# Interface edits in a minibinder against a Caligidae tetraphosphatase

A helical proline on the target, bis(5'-nucleosyl)-tetraphosphatase [asymmetrical] from Caligidae, is the meeting point for both helices and one strand of a 94-residue minibinder. All structures and effects on binding described here come from computation rather than experiment.

Target sequence: MTVVRASGFIIFRRASKGLEYLLLKASYGSKHWTPPKGHVDPGESIMETAIRETREESGLQPSTDFKILQDYQKVLKYEVKSHKDGVIRSKETIYFLGEMLPEAKDVILSEEHTEFKWVSLADYAKISEFPDFLNALTEVEKFIKDQ

Starting binder: DDDDDDDDDALEVAERYLKRLAAIEAAMENNDDDDKALEIEAGPVYDGDDDDDGEYIVYRAYPDSNGNGMTNEEIYQQFKTALQLVLDAIAEDQ

A model of the two together, with the target as the first chain:
């Protein structure tokens, strides 16, 4: 198996103008905005990875900062190509869904990210370079609103 | 304080999606190489795990479903749906 697996949390909050999602901006490289996520370590479940990476990258933890919604997951499958050798690899990111709690702490970034922001779906659409993630977030928002 | 710059960025995003859709349409009209995947490069990716900089997301699609993943029609619809979301967002600001 050559699929690289990652997991993380799409975390949302209810703001005055609607739903907003937590995105983090990487310190170098692509500088893309993504939810907190990272590679699954040997011996971890995908949920354990998502919790660990979210804590490491944002300081947020389940039960104290956000609640996990109903084992919802959104799977993104995509491919990346290396500039070094042109090799294409399959990657898969599994996102669980979390809703911020009123008592949640502020986000505290690690050195791997330079910024965070809370964005509406519409504001993300205006900067999106990845149609699959934009479409996925739209489906997530529909799920949240159907609850 | 540069709210106008946000609208310019959104228009650039819409233009990029339009260019991608045009490329997909051209690939779908040219059937000379059924085995060759359409590749659409998106921006580079950093996933935070290693010194694996220099990777970028690529969308690969094929003329027909053959078990290798996305068809040209499926990728076209994905980009078209994304473009509509961008256009809807621009319209809501106005």
């Amino acid at each position: 198996m050559t699929v690289v697996r990652a997991s993380g949390f799409i975390i949302f909050r209810r703001a005055s103008k609607g739903l907003e999602y937590l995105l983090l901006k990487a310190s170098y490289g692509s500088k893309h905005w993504t939810p907190p996520k990272g590679h699954v370590d040997p011996g971890e479940s995908i949920m354990e990875t998502a919790i660990r990476e979210t804590r490491e990258e944002s300081g947020l933890q389940p039960s104290t900062d956000f609640k996990i919604l109903q084992d919802y997951q959104k799977v993104l499958k995509y491919e990346v190509k290396s500039h070094k050798d042109g090799v294409i690899r399959s990657k898969e990111t599994i996102y669980f869904l979390g809703e911020m709690l009123p008592e949640a702490k502020d986000v505290i970034l690690s050195e791997e990210h330079t910024e965070f922001k809370w964005v509406s779906l519409a504001d993300y659409a205006k900067i999106s370079e990845f149609p699959d993630f934009l479409n996925a977030l739209t489906e997530v928002e529909k799920f949240i609103k159907d609850q | 304080d540069d709210d106008d710059d946000d609208d310019d960025d959104a228009l650039e995003v819409a233009e990029r999606y339009l260019k991608r859709l045009a490329a997909i349409e051209a690939a779908m009209e040219n059937n000379d190489d059924d085995d060759k995947a359409l590749e659409i490069e998106a921006g580079p990716v950093y996933d935070g795990d290693d010194d694996d900089d220099g990777e970028y997301i690529v969308y690969r699609a094929y003329p027909d479903s053959n078990g290798n993943g996305m068809t040209n029609e499926e990728i076209y619809q994905q980009f078209k749906t994304a473009l509509q979301l961008v256009l809807d967002a621009i319209a809501e600001d106005q």

That proline, Pro131, lies against binder Tyr17, Tyr59, Gln78, Phe79 and Ala82. Nearby, the binder's second strand pairs with the backbone of target Glu79 and Lys81. Each mutant is made from, and compared with, the best design so far.

## Y17T, E39Q, E55D and V58I

Together, Y17T, E39Q, E55D and V58I are expected to hurt binding. In the first helix, threonine loses tyrosine's contact with target Pro131. In the strands, neutral Gln39 gives up the salt bridge to target Lys81, the shorter Asp55 keeps target Arg89 but loses Lys91, and Ile58 preserves the backbone pairing. Lost packing and charge pairing may both contribute.

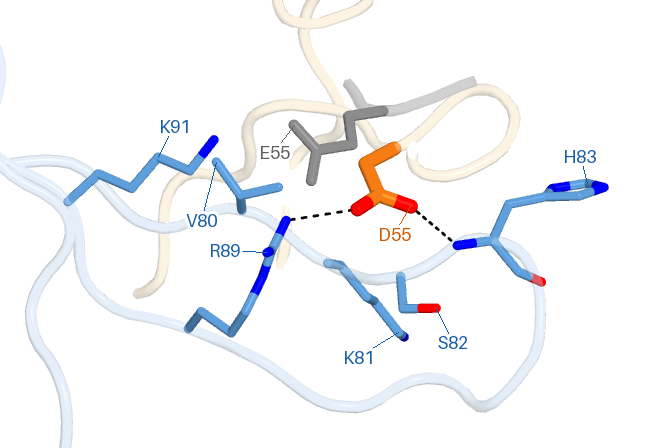
E55D, with the old side chain in gray, the new in orange, and target residues including Val80, His83, Arg89 and Lys91 in blue. The close-ups each come from a single predicted structure, whose polar contacts are dashed; the text counts only contacts that most of the models share.

## D9R, D52E, T81D and L85V

The mutant with D9R, D52E, T81D and L85V is predicted to boost binding, and its edits are carried forward. Arg9 in the first helix rests against target Ile127 and replaces a negative charge in a very acidic stretch of the binder. In the second helix, Val85 still meets target Leu134, while Asp81 mostly withdraws from target Asn135. Loop residue Glu52 has no lasting partner. No single edit can be credited.

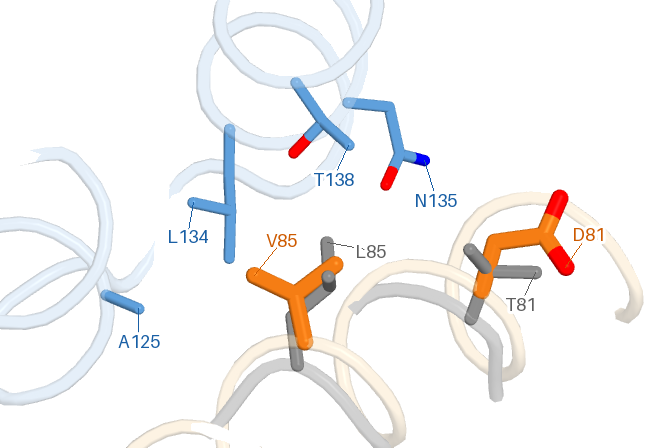
L85V and T81D beside target Ala125, Leu134, Asn135 and Thr138.

## D34P, S65A and N68D

With D34P, S65A and N68D, the mutant is more likely to bind, by the model, and becomes the best design so far. These loop positions make no stable target contact before or after. Elsewhere, binder Pro44 gains packing against target Lys31, and binder Glu55 loses its salt bridge to target Arg89. The contacts do not explain the gain, although proline may stiffen its loop.

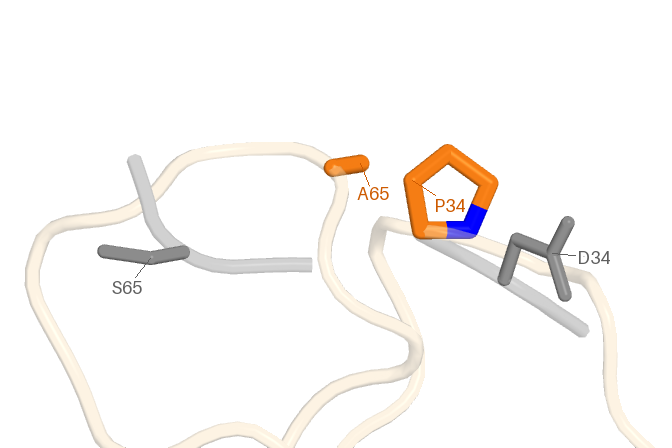
D34P and S65A, with no target residue near enough to draw.

## V13I, I57P and F79Y

V13I, I57P and F79Y are predicted to diminish binding sharply. In the second strand, Ile57 lies against target Tyr78 and Phe130, and proline loses both rings. Ile13 shifts from target Lys126 and Ile127 to Ser128, while Tyr79 stays on target Pro131. Binder Glu41 also loses its links to target Lys81 and His83. Proline, which lacks a backbone NH and suits strands poorly, is a plausible contributor.

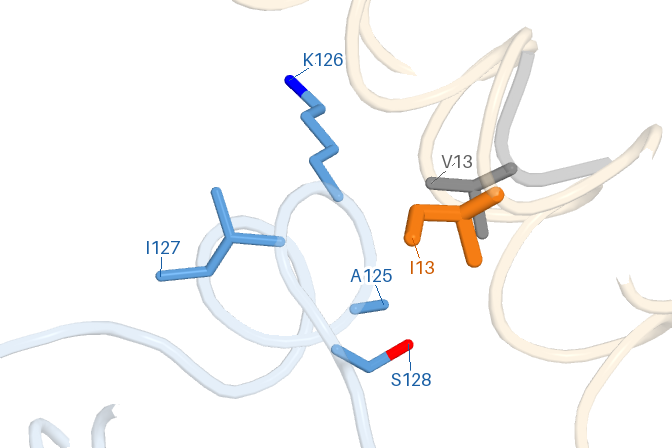
V13I near target Ala125, Lys126, Ile127 and Ser128.

## E39Q, D47F, Y59H and A82T

Combining E39Q, D47F, Y59H and A82T is expected to hurt binding badly. The mutant cannot be placed reliably, so its new contacts are unknown. Beforehand, loop residue Asp47 pairs with target Lys37 and Lys91 and hydrogen-bonds to target Tyr78, which phenylalanine's side chain cannot do. The other edits alter binder residues that meet target Lys81, Pro131 and Asp132.

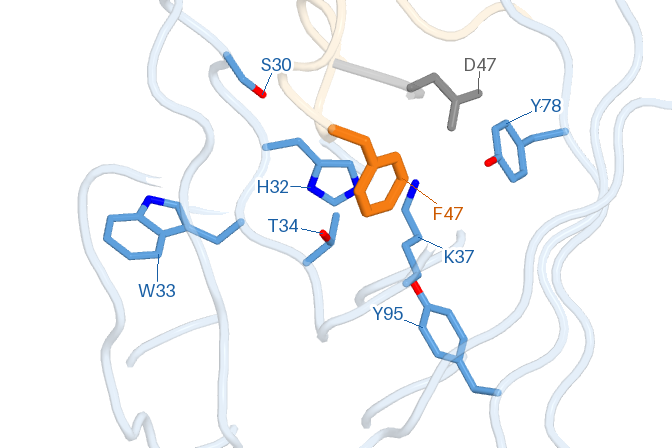
D47F laid onto the earlier design's pose, near target His32, Lys37, Tyr78 and Tyr95.

## R60W, V85P, A89P and E92K

R60W, V85P, A89P and E92K leave the mutant far less likely to bind, by the model. No dependable arrangement of the complex emerges. Tryptophan cannot reproduce the salt bridge from binder Arg60 to target Glu79, and the prolines probably distort the second helix where it meets target Ala122, Lys126 and Leu134.

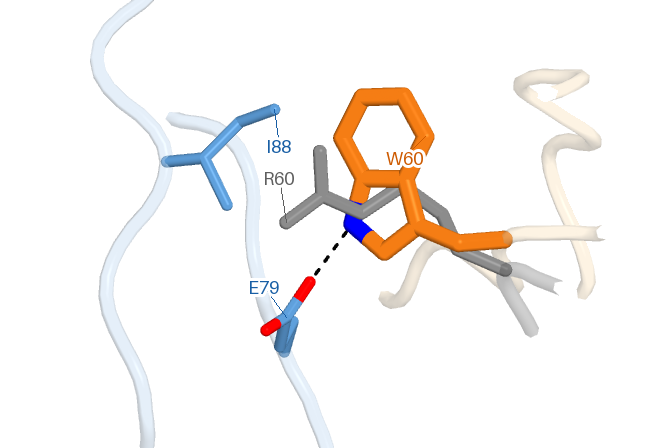
R60W with target Glu79 and Ile88.

## Y17L, R20Y, P44Y and G48D

The edits Y17L, R20Y, P44Y and G48D are predicted to diminish binding. Leu17 still touches target Pro131 but has no hydroxyl to bond with the backbone of target Ser128. In the loop, Tyr44 trades proline's packing and backbone hydrogen bond with target Lys31 for contact with target His83. Binder Tyr20 and Asp48 find no steady partners, so little seems to offset the lost bonds.

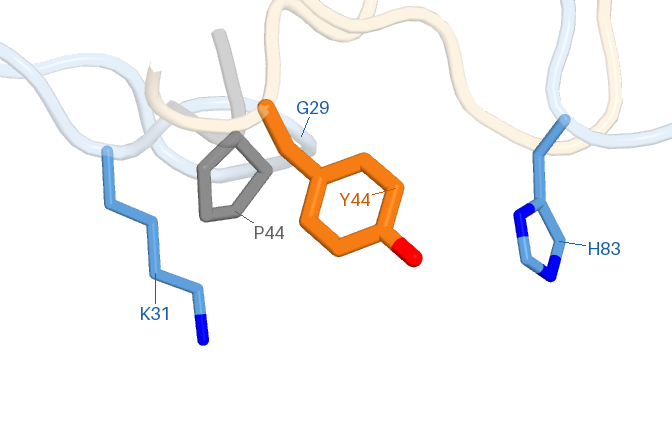
P44Y among target Gly29, Lys31 and His83.

## Y46F, R60K, Q78M and D81I

Y46F, R60K, Q78M and D81I are expected to hurt binding. Loop residue 46 moves from target Ala26 and Ser30 to His32 and Phe130, and Lys60 only grazes target Glu79 and Ile88. Met78 keeps glutamine's contacts, and Ile81 adds packing against target Asn135. The loss of the salt bridge at binder position 60 suggests that arginine's reach matters as well as its charge.

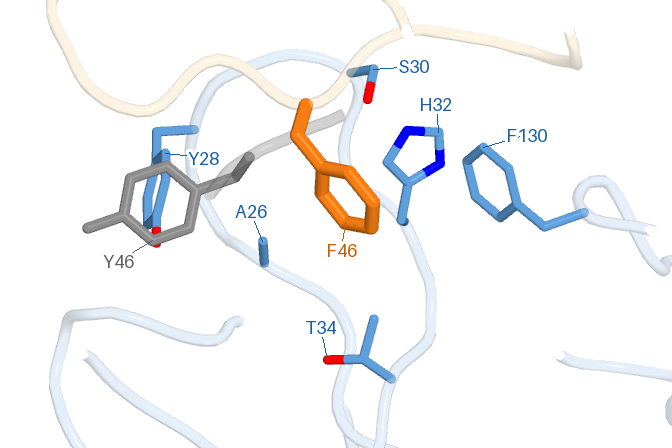
Y46F near target Ala26, Ser30, His32 and Phe130.

## R9D, Y17F, Q78T and V85L

By the model, R9D, Y17F, Q78T and V85L make binding much less likely. Phe17 keeps target Pro131 but loses the hydrogen bond to target Ser128, and the shorter Thr78 no longer reaches target Asp132. Binder positions 9 and 85 revert to their starting residues, with Leu85 adding contact to target Thr138. Binder Pro44 also leaves target Lys31, so the cost may be spread across the interface.

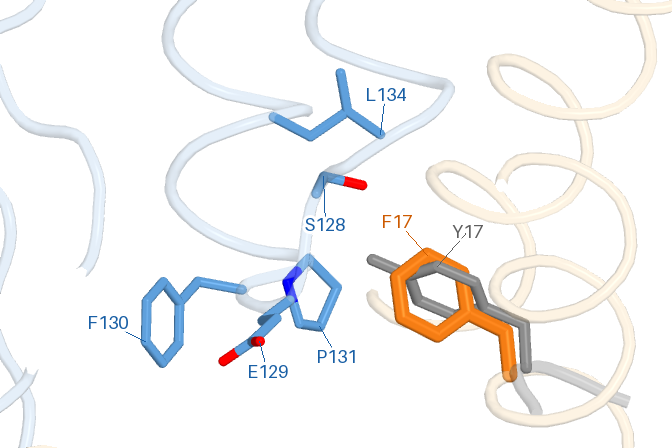
Y17F beside target Ser128, Phe130 and Pro131.

## V13T, D53E, I57P and Q78T

V13T, D53E, I57P and Q78T are predicted to diminish binding. Thr13 gains a hydrogen bond to the backbone of target Lys126 but gives up Ile127. Glu53 loses target Lys84, Thr78 loses target Asp132, and Pro57 keeps target Phe130 without Tyr78. The new polar contact apparently does not repay the lost packing.

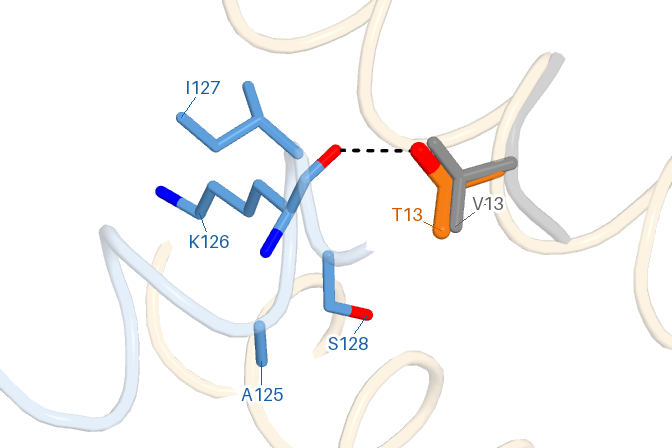
V13T with target Ala125, Lys126, Ile127 and Ser128.

## I57Y, V58Y, F79I and A82Q

Introducing I57Y, V58Y, F79I and A82Q is expected to hurt binding severely. The mutant's placement is too uncertain to assign contacts. Tyrosines may crowd the paired strand, where the binder's compact, branched Ile57 and Val58 meet target Tyr78, Glu79 and Phe130. Glutamine may likewise be too large for alanine's place against target Pro131.

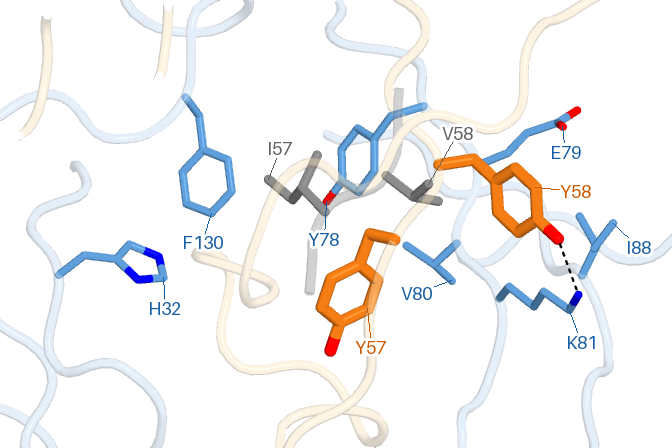
V58Y and I57Y near target Tyr78, Glu79, Lys81, Ile88 and Phe130.

## V13I, V45E, I57P and Q78T

The mutant carrying V13I, V45E, I57P and Q78T is less likely to bind, by the model. Loop residue Val45 lies against target His32 and Phe130, and glutamate loses both, perhaps because its charge suits that aromatic surface poorly. Ile13 shifts toward target Ser128 and Glu129. Again, Pro57 loses target Tyr78 and Thr78 loses target Asp132.

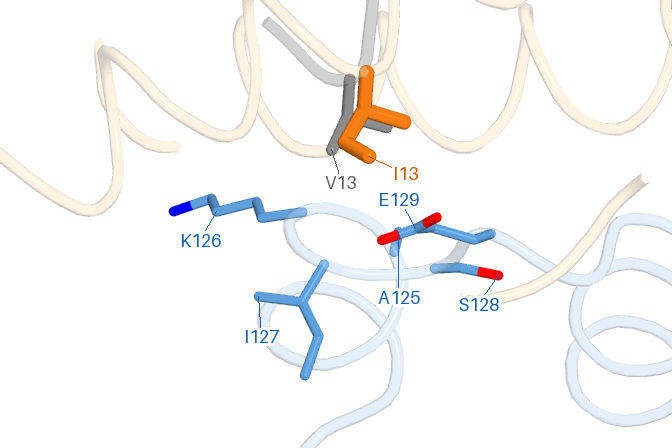
V13I alongside target residues Ala125 through Glu129.

## V13I, Q78R and F79Y

V13I, Q78R and F79Y are expected to hurt binding. Arg78 gains a salt bridge to target Asp132 but leaves Pro131, which binder Tyr79 still touches. Ile13 again leaves target Lys126, and binder Glu41 loses target Lys81 and His83. The same V13I and F79Y fare worse alongside I57P, suggesting that the strand proline costs more than Arg78 in this setting.

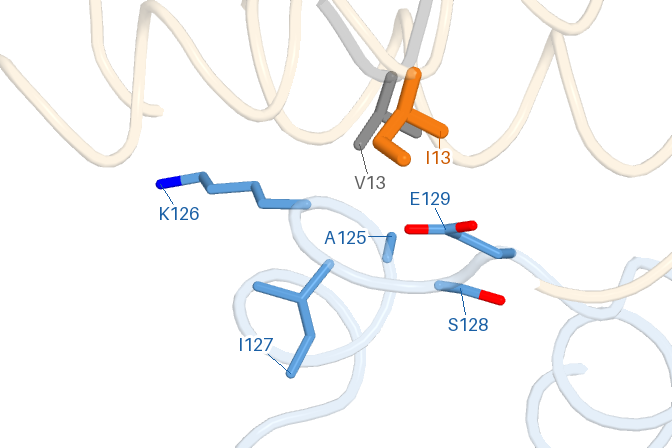
V13I near target Lys126, Ile127, Ser128 and Glu129.

## E41S, F79Y and A82F

E41S, F79Y and A82F are predicted to diminish binding greatly. In the first strand, Ser41 loses glutamate's salt bridge to target Lys81 and hydrogen bond to target His83. Phe82 spreads over target Pro131, Leu134 and Asn135 without alanine's backbone hydrogen bond, and Tyr79 loses steady contact. Since binder Tyr79 reaches Pro131 in other mutants, the bulky Phe82 may be displacing it.

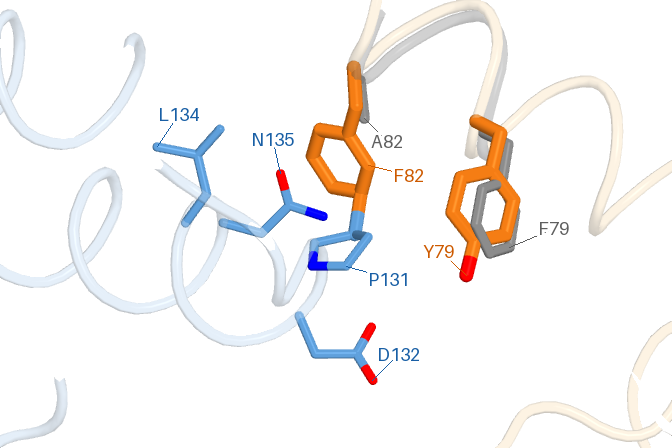
A82F and F79Y, with the old binder laid onto the new pose, near target Pro131, Asp132, Leu134 and Asn135.

## V13M, Y17F, A82N and A89Q

With V13M, Y17F, A82N and A89Q, binding is far less likely, by the model. Met13 and Gln89 both lose target Lys126, and Phe17 lacks the hydrogen bond to target Ser128. Asn82 bonds to target Asn135 through its side chain instead of its backbone. The larger side chains may keep the helices from seating as before.

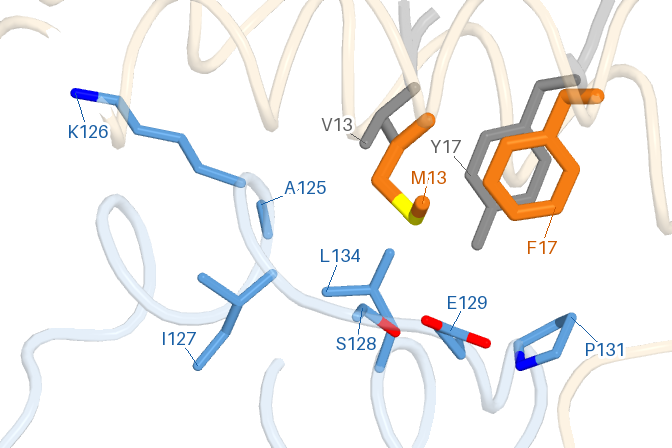
V13M and Y17F beside target Lys126, Ser128, Glu129 and Pro131.

## The final design

The best design overall carries D9R, D34P, D52E, S65A, N68D, T81D and L85V, and is predicted to bind better than the start, with a confidently modelled interface.

Final binder: DDDDDDDDRALEVAERYLKRLAAIEAAMENNDDPDKALEIEAGPVYDGDDDEDGEYIVYRAYPDANGDGMTNEEIYQQFKDALQVVLDAIAEDQ

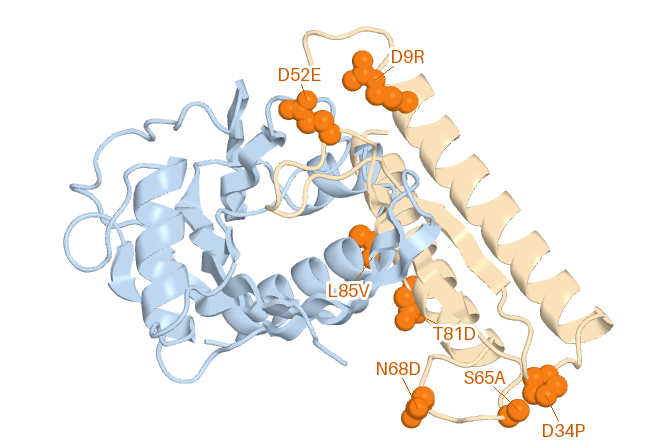
The whole final complex, with the target in pale blue, the binder in pale orange, and side chains that differ from the start as orange spheres.

## What the predictions favor

Because the edits come in groups, preferences at single positions are inferences. The predictions favor changing the periphery while preserving the cluster around target Pro131: a hydroxyl-bearing ring at binder Tyr17, aromatic Tyr59 and Phe79, a long polar Gln78 and a small Ala82. Compact Val13 suits target Lys126 and Ile127. Branched Ile57 and Val58 suit the paired strand, with Ile57 and the loop's nonpolar Val45 covering target Phe130.

Around this core, the predictions favor complementary charges: binder Glu39 and Glu41 for target Lys81, Asp47 for target Lys37 and Lys91, and Arg60 for target Glu79. They disfavor mutants that remove these pairs, enlarge binder position 82, or put proline into the paired strand or the second helix.